The target was a bacterial nucleotidyltransferase domain-containing protein.

Target sequence: MMYGLTDKQLVQIRQVLSRTPRLERAILFGSRAKGTNHPGSDVDLALFGESFALRDRFRLDNDLDDLDLPFTFDLLLYDQLTNPALRDHIDRVGVTLYEQTS

Starting antibody Fv, numbered sequentially along each chain: VH: QVQLVQSGAEVKKPGASVKVSCKASGYTFTKSYMHWVRQAPGQGLEWMGRIFPSDGYTKYAPRLQDRVTMTRDTSTSTVYMELSSLRSEDTAVYYCARYSKDVGGSIHVWGQGTTVTVSS VL: DVVMTQSPLSLPVTLGQPASISCKSSQSLEDDDYYIPLNWFQQRPGQSPRRLIYKGSNRASGVPDRFSGSGSGTDFTLKISRVEAEDVGVYYCMQNLEGPRTFGQGTRLEIK

Computed backbone of the complex, before any changes:
Amino acid sequence: MMYGLTDKQLVQIRQVLSRTPRLERAILFGSRAKGTNHPGSDVDLALFGESFALRDRFRLDNDLDDLDLPFTFDLLLYDQLTNPALRDHIDRVGVTLYEQTS
Amino acid sequence: QVQLVQSGAEVKKPGASVKVSCKASGYTFTKSYMHWVRQAPGQGLEWMGRIFPSDGYTKYAPRLQDRVTMTRDTSTSTVYMELSSLRSEDTAVYYCARYSKDVGGSIHVWGQGTTVTVSS
Amino acid sequence: DVVMTQSPLSLPVTLGQPASISCKSSQSLEDDDYYIPLNWFQQRPGQSPRRLIYKGSNRASGVPDRFSGSGSGTDFTLKISRVEAEDVGVYYCMQNLEGPRTFGQGTRLEIK
């Protein structure tokens, strides 16, 4: 179990991320990245991609919701962040969950 | 007004390294990817890679990934491209170019170019 | 890698006549109906490239309306309705769909 997620849950999440167009990286942050999570904690993901836009995030939201997991996802576009404290948190404690292979 | 100003021309010997700078102004430096593209004399454009200045994350062209390093300094709004183990075929004009989703989702502005000459 | 193939590589044109440049990709560039990752650049002699067309058909700011981009799938075209002396240069298509960004070989437009 990593980040409070089962191996099956990680595989399911990574499979969705890997087929998401224009997504280059997904970085886990928040309580699950810090190890302070509960079973019901959100999965907080910062999303990276030069061409990854809000419409792509909506599609990813739906695809992750279709997994029907017992928690919710909080998805952020990293390059649209305006909160410096949140950006610093992601930069300092974030864990790469998915990275597109070249 | 978006501007990319590159460092001056360089002459190098085979086996050396070169580091080209690209100073950006007129936009939020950390929100836009910066690309590097080179052009050998009389030849077409070759994409070398890109860097995301916010966290320094890079992607390089596979043909160059063993020899190219891109870095940035957010305090001076400057990106750097370093190419090592230079060969004569690395003689080219090297361009930085800014990509932005906000301006149509494409490479928008190019630097003036930096000529690097590798001669024995 | 996505290979971009331009034709012709050399294009002599009479002033005032139309010009057409083809760009073909080794795989479809249509990801979905939202985005066509195909760009056209112009490089005048001795200058840096400049953006002409982005997202397949959108004219960049300051580009005259005699320039137009079209196409879908694997086949794309840049057209100049009436060539002017200032249009001399090399034209490149570029894909931004996946992998390393790749350019066509360039098409040199000259006035004959």

All structures and binding outcomes described here were predicted by computation, and none was measured.

The first mutant carried light-chain Asp32Arg, replacing an aspartate that formed salt bridges with target Arg22 and Arg59. It ranked worse than the starting design and had no reliable pose, probably because the charge reversal turned attraction into repulsion.

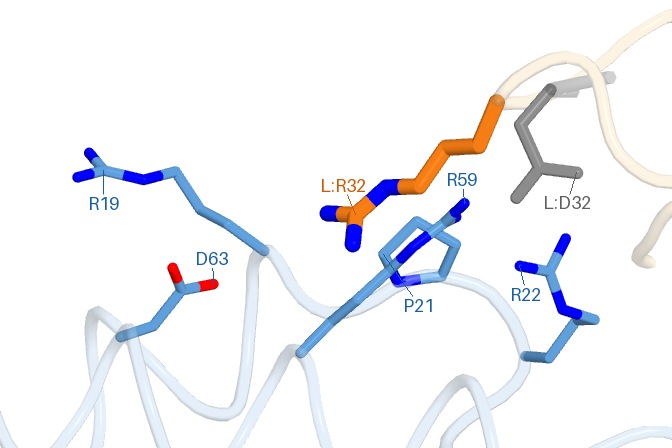
Light-chain Asp32Arg near target Arg22 and Arg59, with the old side chain gray, the new one orange and target residues blue. These views use one predicted model apiece and draw its polar contacts as dashes; only those that persist from model to model count as bonds in the text.

Heavy-chain Tyr33Asn came with light-chain Asp31Glu. The tyrosine lay against target Gly49 and Glu50, and the aspartate paired with target Arg22. This mutant underperformed in silico and could not be placed with confidence. Lost ring packing or altered salt-bridge geometry could have been responsible.

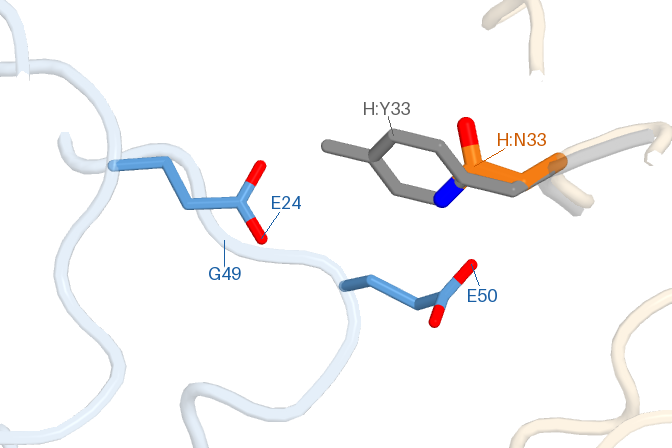
Heavy-chain Tyr33Asn, laid onto the earlier pose beside target Glu24, Gly49 and Glu50.

Light-chain Asp32Arg returned alongside light-chain Pro37Phe. The aspartate bridged target Arg22 and Arg59, while the proline had no lasting contact. The modelled interaction got stronger, and this mutant became the current lead. Phe37 packed against target Arg22 and Ser51. Arg32 rested on target Arg59 despite their like charges, and light-chain Asp33 gained a salt bridge to that same residue. Since Asp32Arg alone had ranked worse, the gain pointed to the new ring.

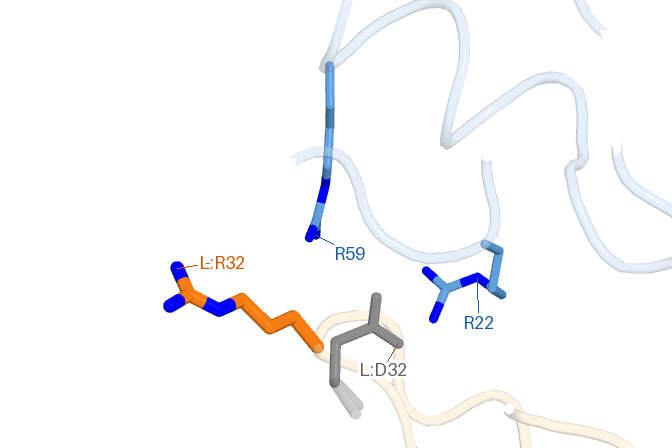
Light-chain Asp32Arg beside target Arg22 and Arg59.

Heavy-chain Tyr57Pro replaced a CDR-H2 ring that lay across the target strand residues Arg25 and Glu99 and hydrogen-bonded to the latter. The edit was predicted to be very harmful, leaving no dependable pose. Proline lacked the aromatic face and the hydroxyl, and may also have distorted the loop.

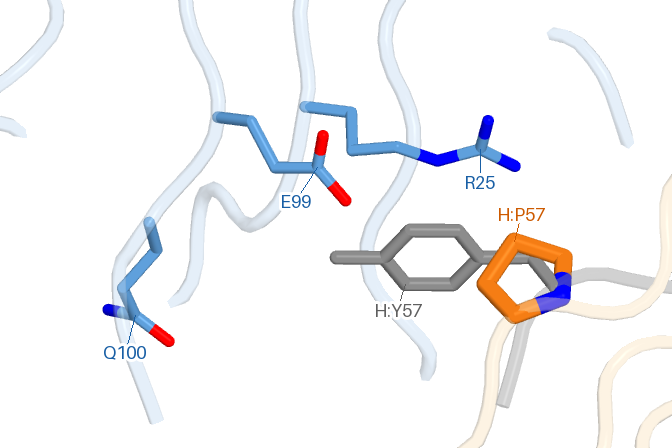
Heavy-chain Tyr57Pro beside target Arg25, Glu99 and Gln100.

Heavy-chain Ser54Asn and Lys101Tyr were tried together. The serine hydrogen-bonded to target Tyr78, while the lysine paired with target Asp79 and bonded to the target backbone at Gly49 and Phe52. The mutant ranked far worse, with its placement uncertain. Losing the lysine's polar network was a plausible cause, though neither edit was isolated.

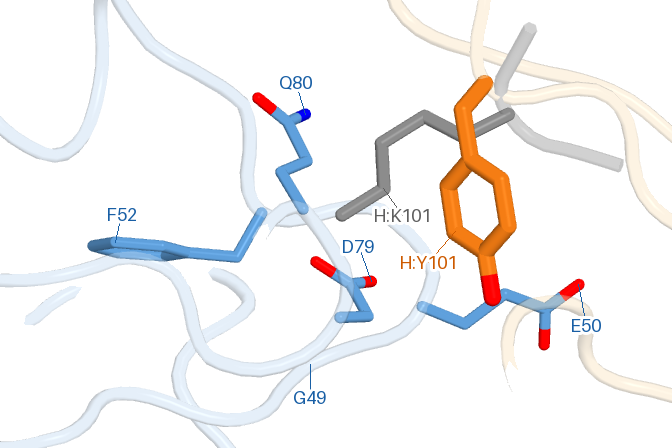
Heavy-chain Lys101Tyr near target Gly49, Phe52 and Asp79.

Another mutant combined heavy-chain Tyr57Asn with light-chain Asp31Gly. In the current lead, the tyrosine covered target Arg25 and Glu99, and the aspartate bridged target Arg22 and Arg55. The modelled interaction got much weaker, and no trustworthy pose emerged. The shorter residues presumably gave up contacts at both sites.

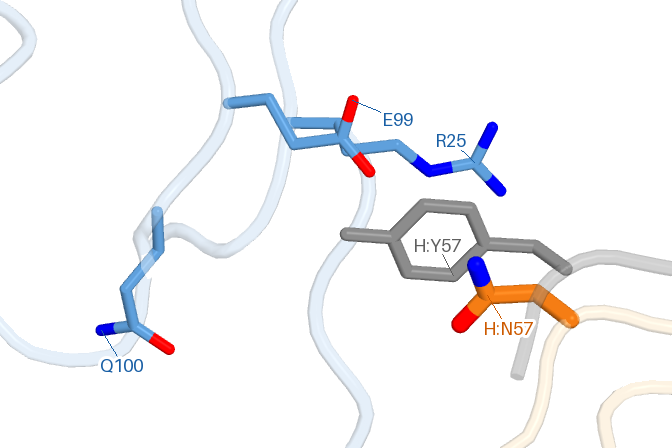
Heavy-chain Tyr57Asn beside target Arg25, Glu99 and Gln100.

Heavy-chain Phe52Leu was paired with light-chain Arg101Lys. The phenylalanine touched target Phe48, Tyr78 and Asp79, and the arginine formed a salt bridge with target Glu50. The pair underperformed the current lead in silico. Lysine kept the bridge, but leucine no longer reached Asp79, and heavy-chain Ser54 and Lys59 lost hydrogen bonds to the target. Contacts gained elsewhere apparently did not compensate.

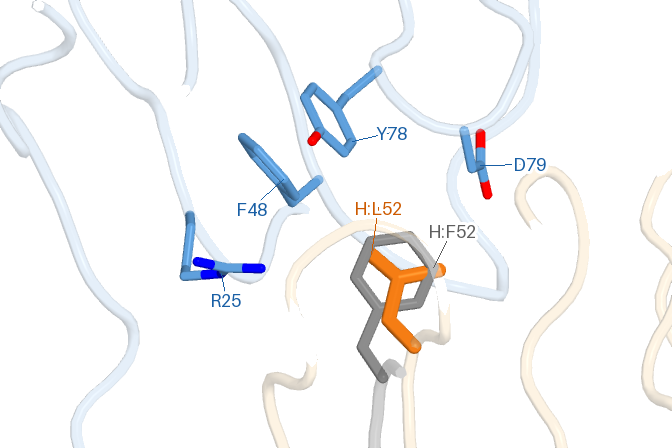
Heavy-chain Phe52Leu near target Phe48, Tyr78 and Asp79.

Light-chain Arg32Lys exchanged the arginine resting on target Arg59 for another cation. It ranked far worse and gave no credible pose. Arginine's flat guanidinium group may have stacked in a way lysine could not, but the contacts did not explain so large a drop.

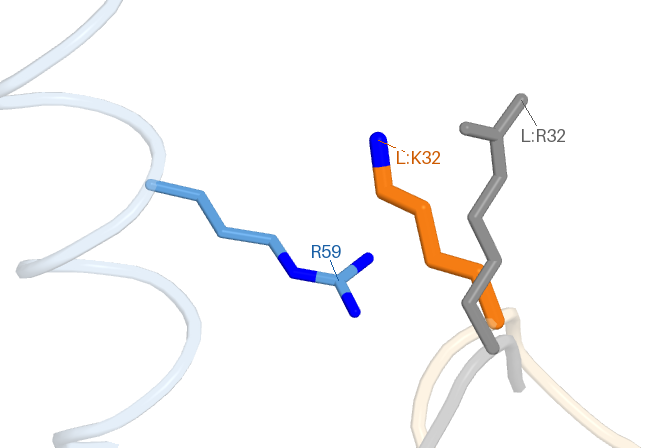
Light-chain Arg32Lys, laid onto the earlier pose beside target Arg59.

In CDR-H3, heavy-chain Tyr99Arg accompanied heavy-chain Lys101His. The tyrosine lay on target Glu50 and bonded to its backbone, while the lysine held target Gly49, Phe52 and Asp79. Together the edits were predicted to be very harmful, and the pose was unresolved. Histidine, shorter and mostly neutral, seemed a poor substitute for lysine, although the lost tyrosine may also have mattered.

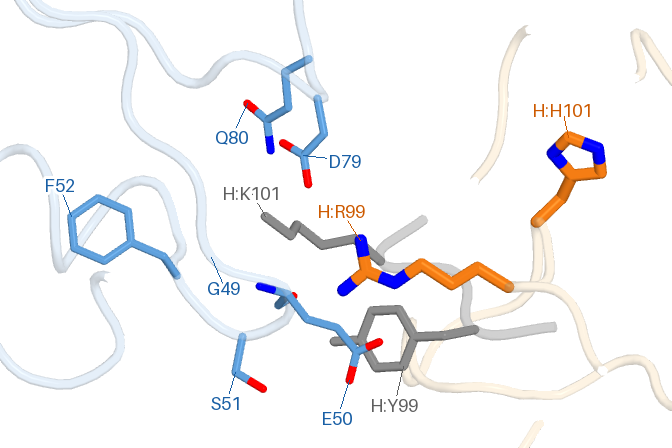
Heavy-chain Tyr99Arg and Lys101His, laid onto the earlier pose near target Gly49, Glu50, Phe52 and Asp79.

Heavy-chain Phe52Tyr added a hydroxyl to the ring touching target Phe48, Tyr78 and Asp79. The mutant outperformed the current lead in silico and replaced it. Tyr52 kept those partners, and heavy-chain Tyr33 gained packing against Phe48 and Asp79 and a hydrogen bond to Asp79, although heavy-chain Ser54 lost its bond to Tyr78. The new hydroxyl made no hydrogen bond to the target, so its benefit was probably indirect.

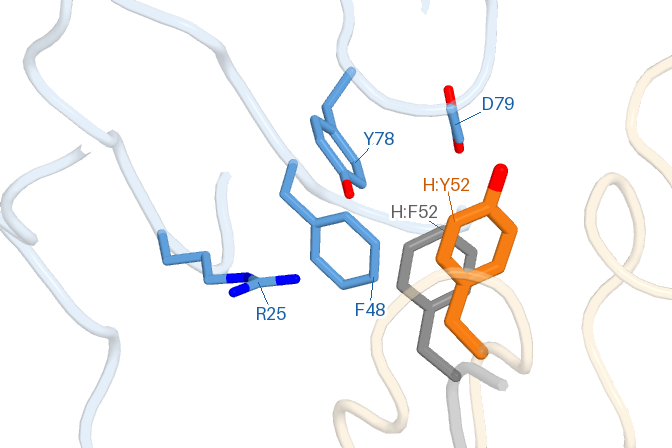
Heavy-chain Phe52Tyr near target Phe48, Tyr78 and Asp79.

Heavy-chain Asp55Leu and light-chain Arg101Ser followed. The aspartate paired with target Arg25 and touched Tyr78, while the arginine engaged target Glu50 and Ser51. The modelled interaction got far weaker. Leucine retained only the Tyr78 contact, serine had no stable partner, and heavy-chain Tyr57 lost its hold on target Glu99. The missing salt bridges likely accounted for much of the decline.

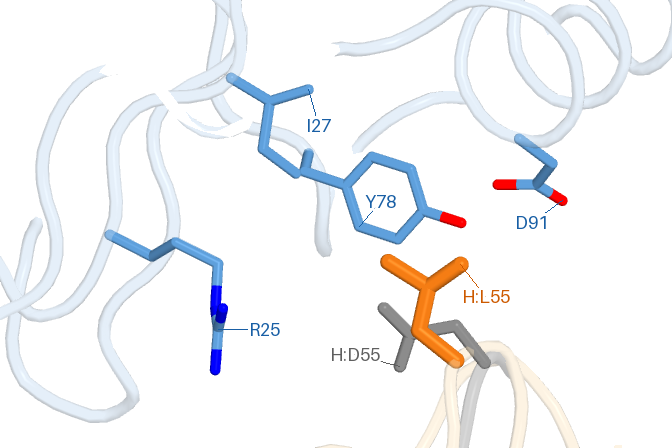
Heavy-chain Asp55Leu among target Arg25, Ile27, Tyr78 and Asp91.

Light-chain Tyr34Gly and Gly99Phe altered two residues with no persistent target contact in the current lead. This mutant ranked far better, and both edits were carried forward. Gly34 still had no partner, whereas Phe99, in CDR-L3, packed against target Glu24 and Glu50. The added surface offered a likely explanation, but a contribution from removing the tyrosine could not be excluded.

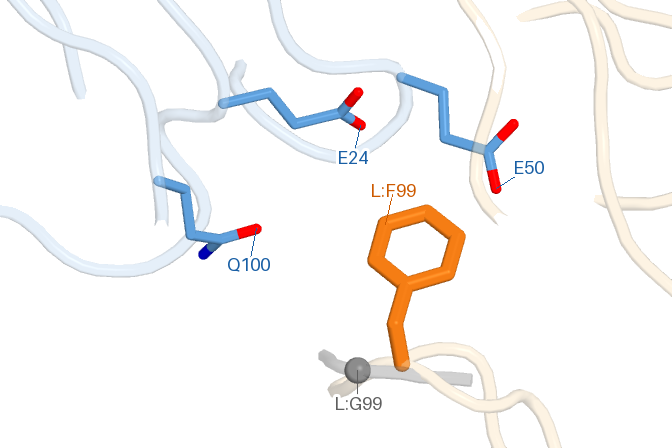
Light-chain Gly99Phe near target Glu24, Glu50 and Gln100.

Light-chain Arg32Tyr was combined with light-chain Leu97Asp. The arginine leaned on target Arg59, and the leucine only grazed target Arg22. The combination was predicted to be harmful. Tyr32 kept the packing and Asp97 formed a salt bridge with Arg22, but light-chain Asp33 lost its bridge to Arg59 and light-chain Phe99 came away from target Glu50. Those losses may have outweighed the new ion pair.

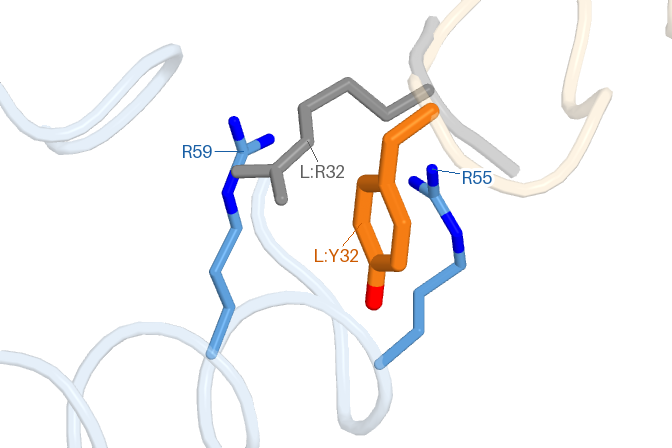
Light-chain Arg32Tyr beside target Arg55 and Arg59.

Heavy-chain Lys101Tyr was tried with light-chain Arg101Tyr. The lysine contacted target Gly49, Glu50, Phe52 and Asp79, and the arginine held target Glu50 and Ser51. In silico the mutant underperformed badly, without a convincing pose. Bulky neutral rings were probably ill suited to replace cations at this acidic patch.

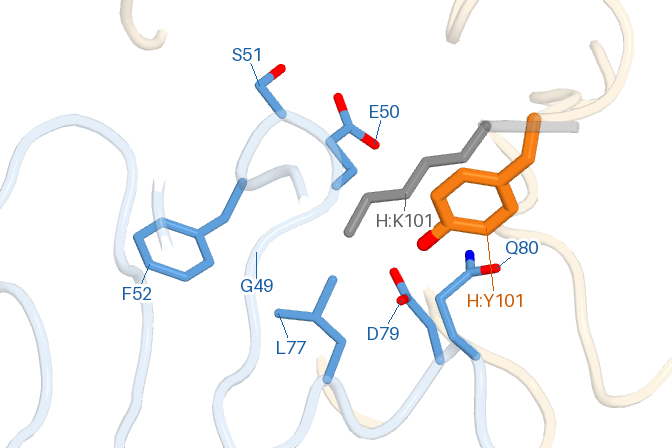
Heavy-chain Lys101Tyr, laid onto the earlier pose near target Gly49, Glu50, Phe52 and Asp79.

Heavy-chain Lys101Asp came with light-chain Phe99Tyr. The lysine linked the target's Gly49–Phe52 loop to Asp79, and the phenylalanine lay on target Glu24 and Glu50. The mutant ranked far worse. The new tyrosine hydrogen-bonded to both glutamates, but Asp101 made no lasting contact, heavy-chain Tyr33 let go of Asp79, and heavy-chain Arg50 lost its bridge to Glu50. Repulsion between the new carboxylate and the target's acids was a likely contributor.

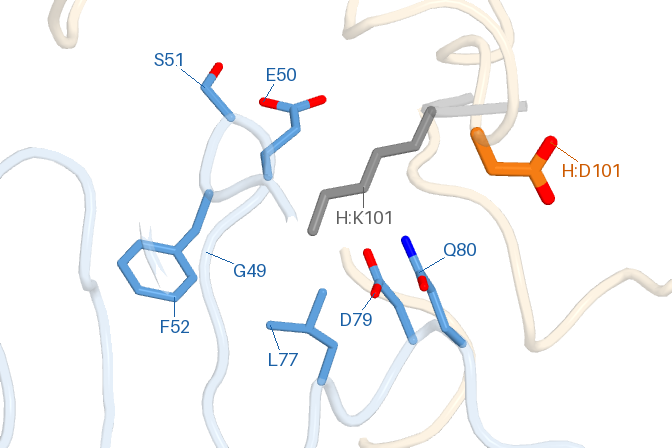
Heavy-chain Lys101Asp near target Gly49, Glu50, Phe52 and Asp79.

The best design overall carried heavy-chain Phe52Tyr and light-chain Asp32Arg, Tyr34Gly, Pro37Phe and Gly99Phe. It ranked far better than the start, with a confidently predicted interface.

Final sequence: VH: QVQLVQSGAEVKKPGASVKVSCKASGYTFTKSYMHWVRQAPGQGLEWMGRIYPSDGYTKYAPRLQDRVTMTRDTSTSTVYMELSSLRSEDTAVYYCARYSKDVGGSIHVWGQGTTVTVSS VL: DVVMTQSPLSLPVTLGQPASISCKSSQSLEDRDGYIFLNWFQQRPGQSPRRLIYKGSNRASGVPDRFSGSGSGTDFTLKISRVEAEDVGVYYCMQNLEFPRTFGQGTRLEIK

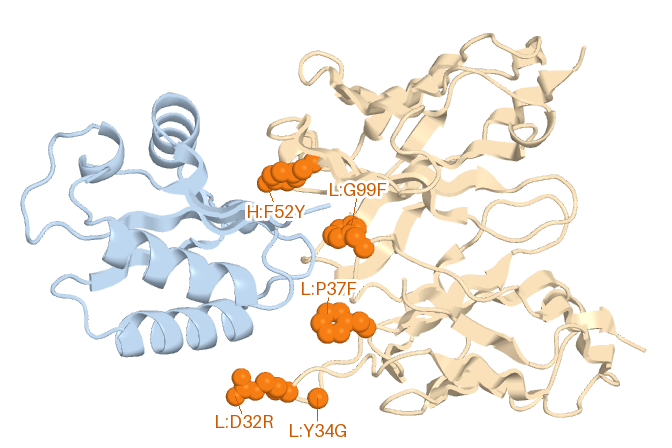
The final complex, with the target pale blue, the binder pale orange and side chains that differ from the start as orange spheres.

The predictions favored a binder that met the target's Gly49–Phe52 loop and nearby acids with cations: heavy-chain Lys101 at Asp79 and the loop backbone, and heavy-chain Arg50 and light-chain Arg101 at Glu50. They favored aromatic rings around these, with heavy-chain Tyr33 and Tyr52 near target Asp79, heavy-chain Tyr57 on target Arg25 and Glu99, light-chain Phe37 on target Arg22, and light-chain Phe99 on target Glu24 and Glu50. Aspartates at heavy-chain 55 and light-chain 31 and 33 complemented the target's arginines. Once light-chain Phe37 was present, arginine at light-chain 32 was preferred to lysine. The changes to avoid, judged largely from paired edits, were replacing heavy-chain Lys101 or Tyr57, shrinking rings that touched the target, and removing salt bridges without compensation.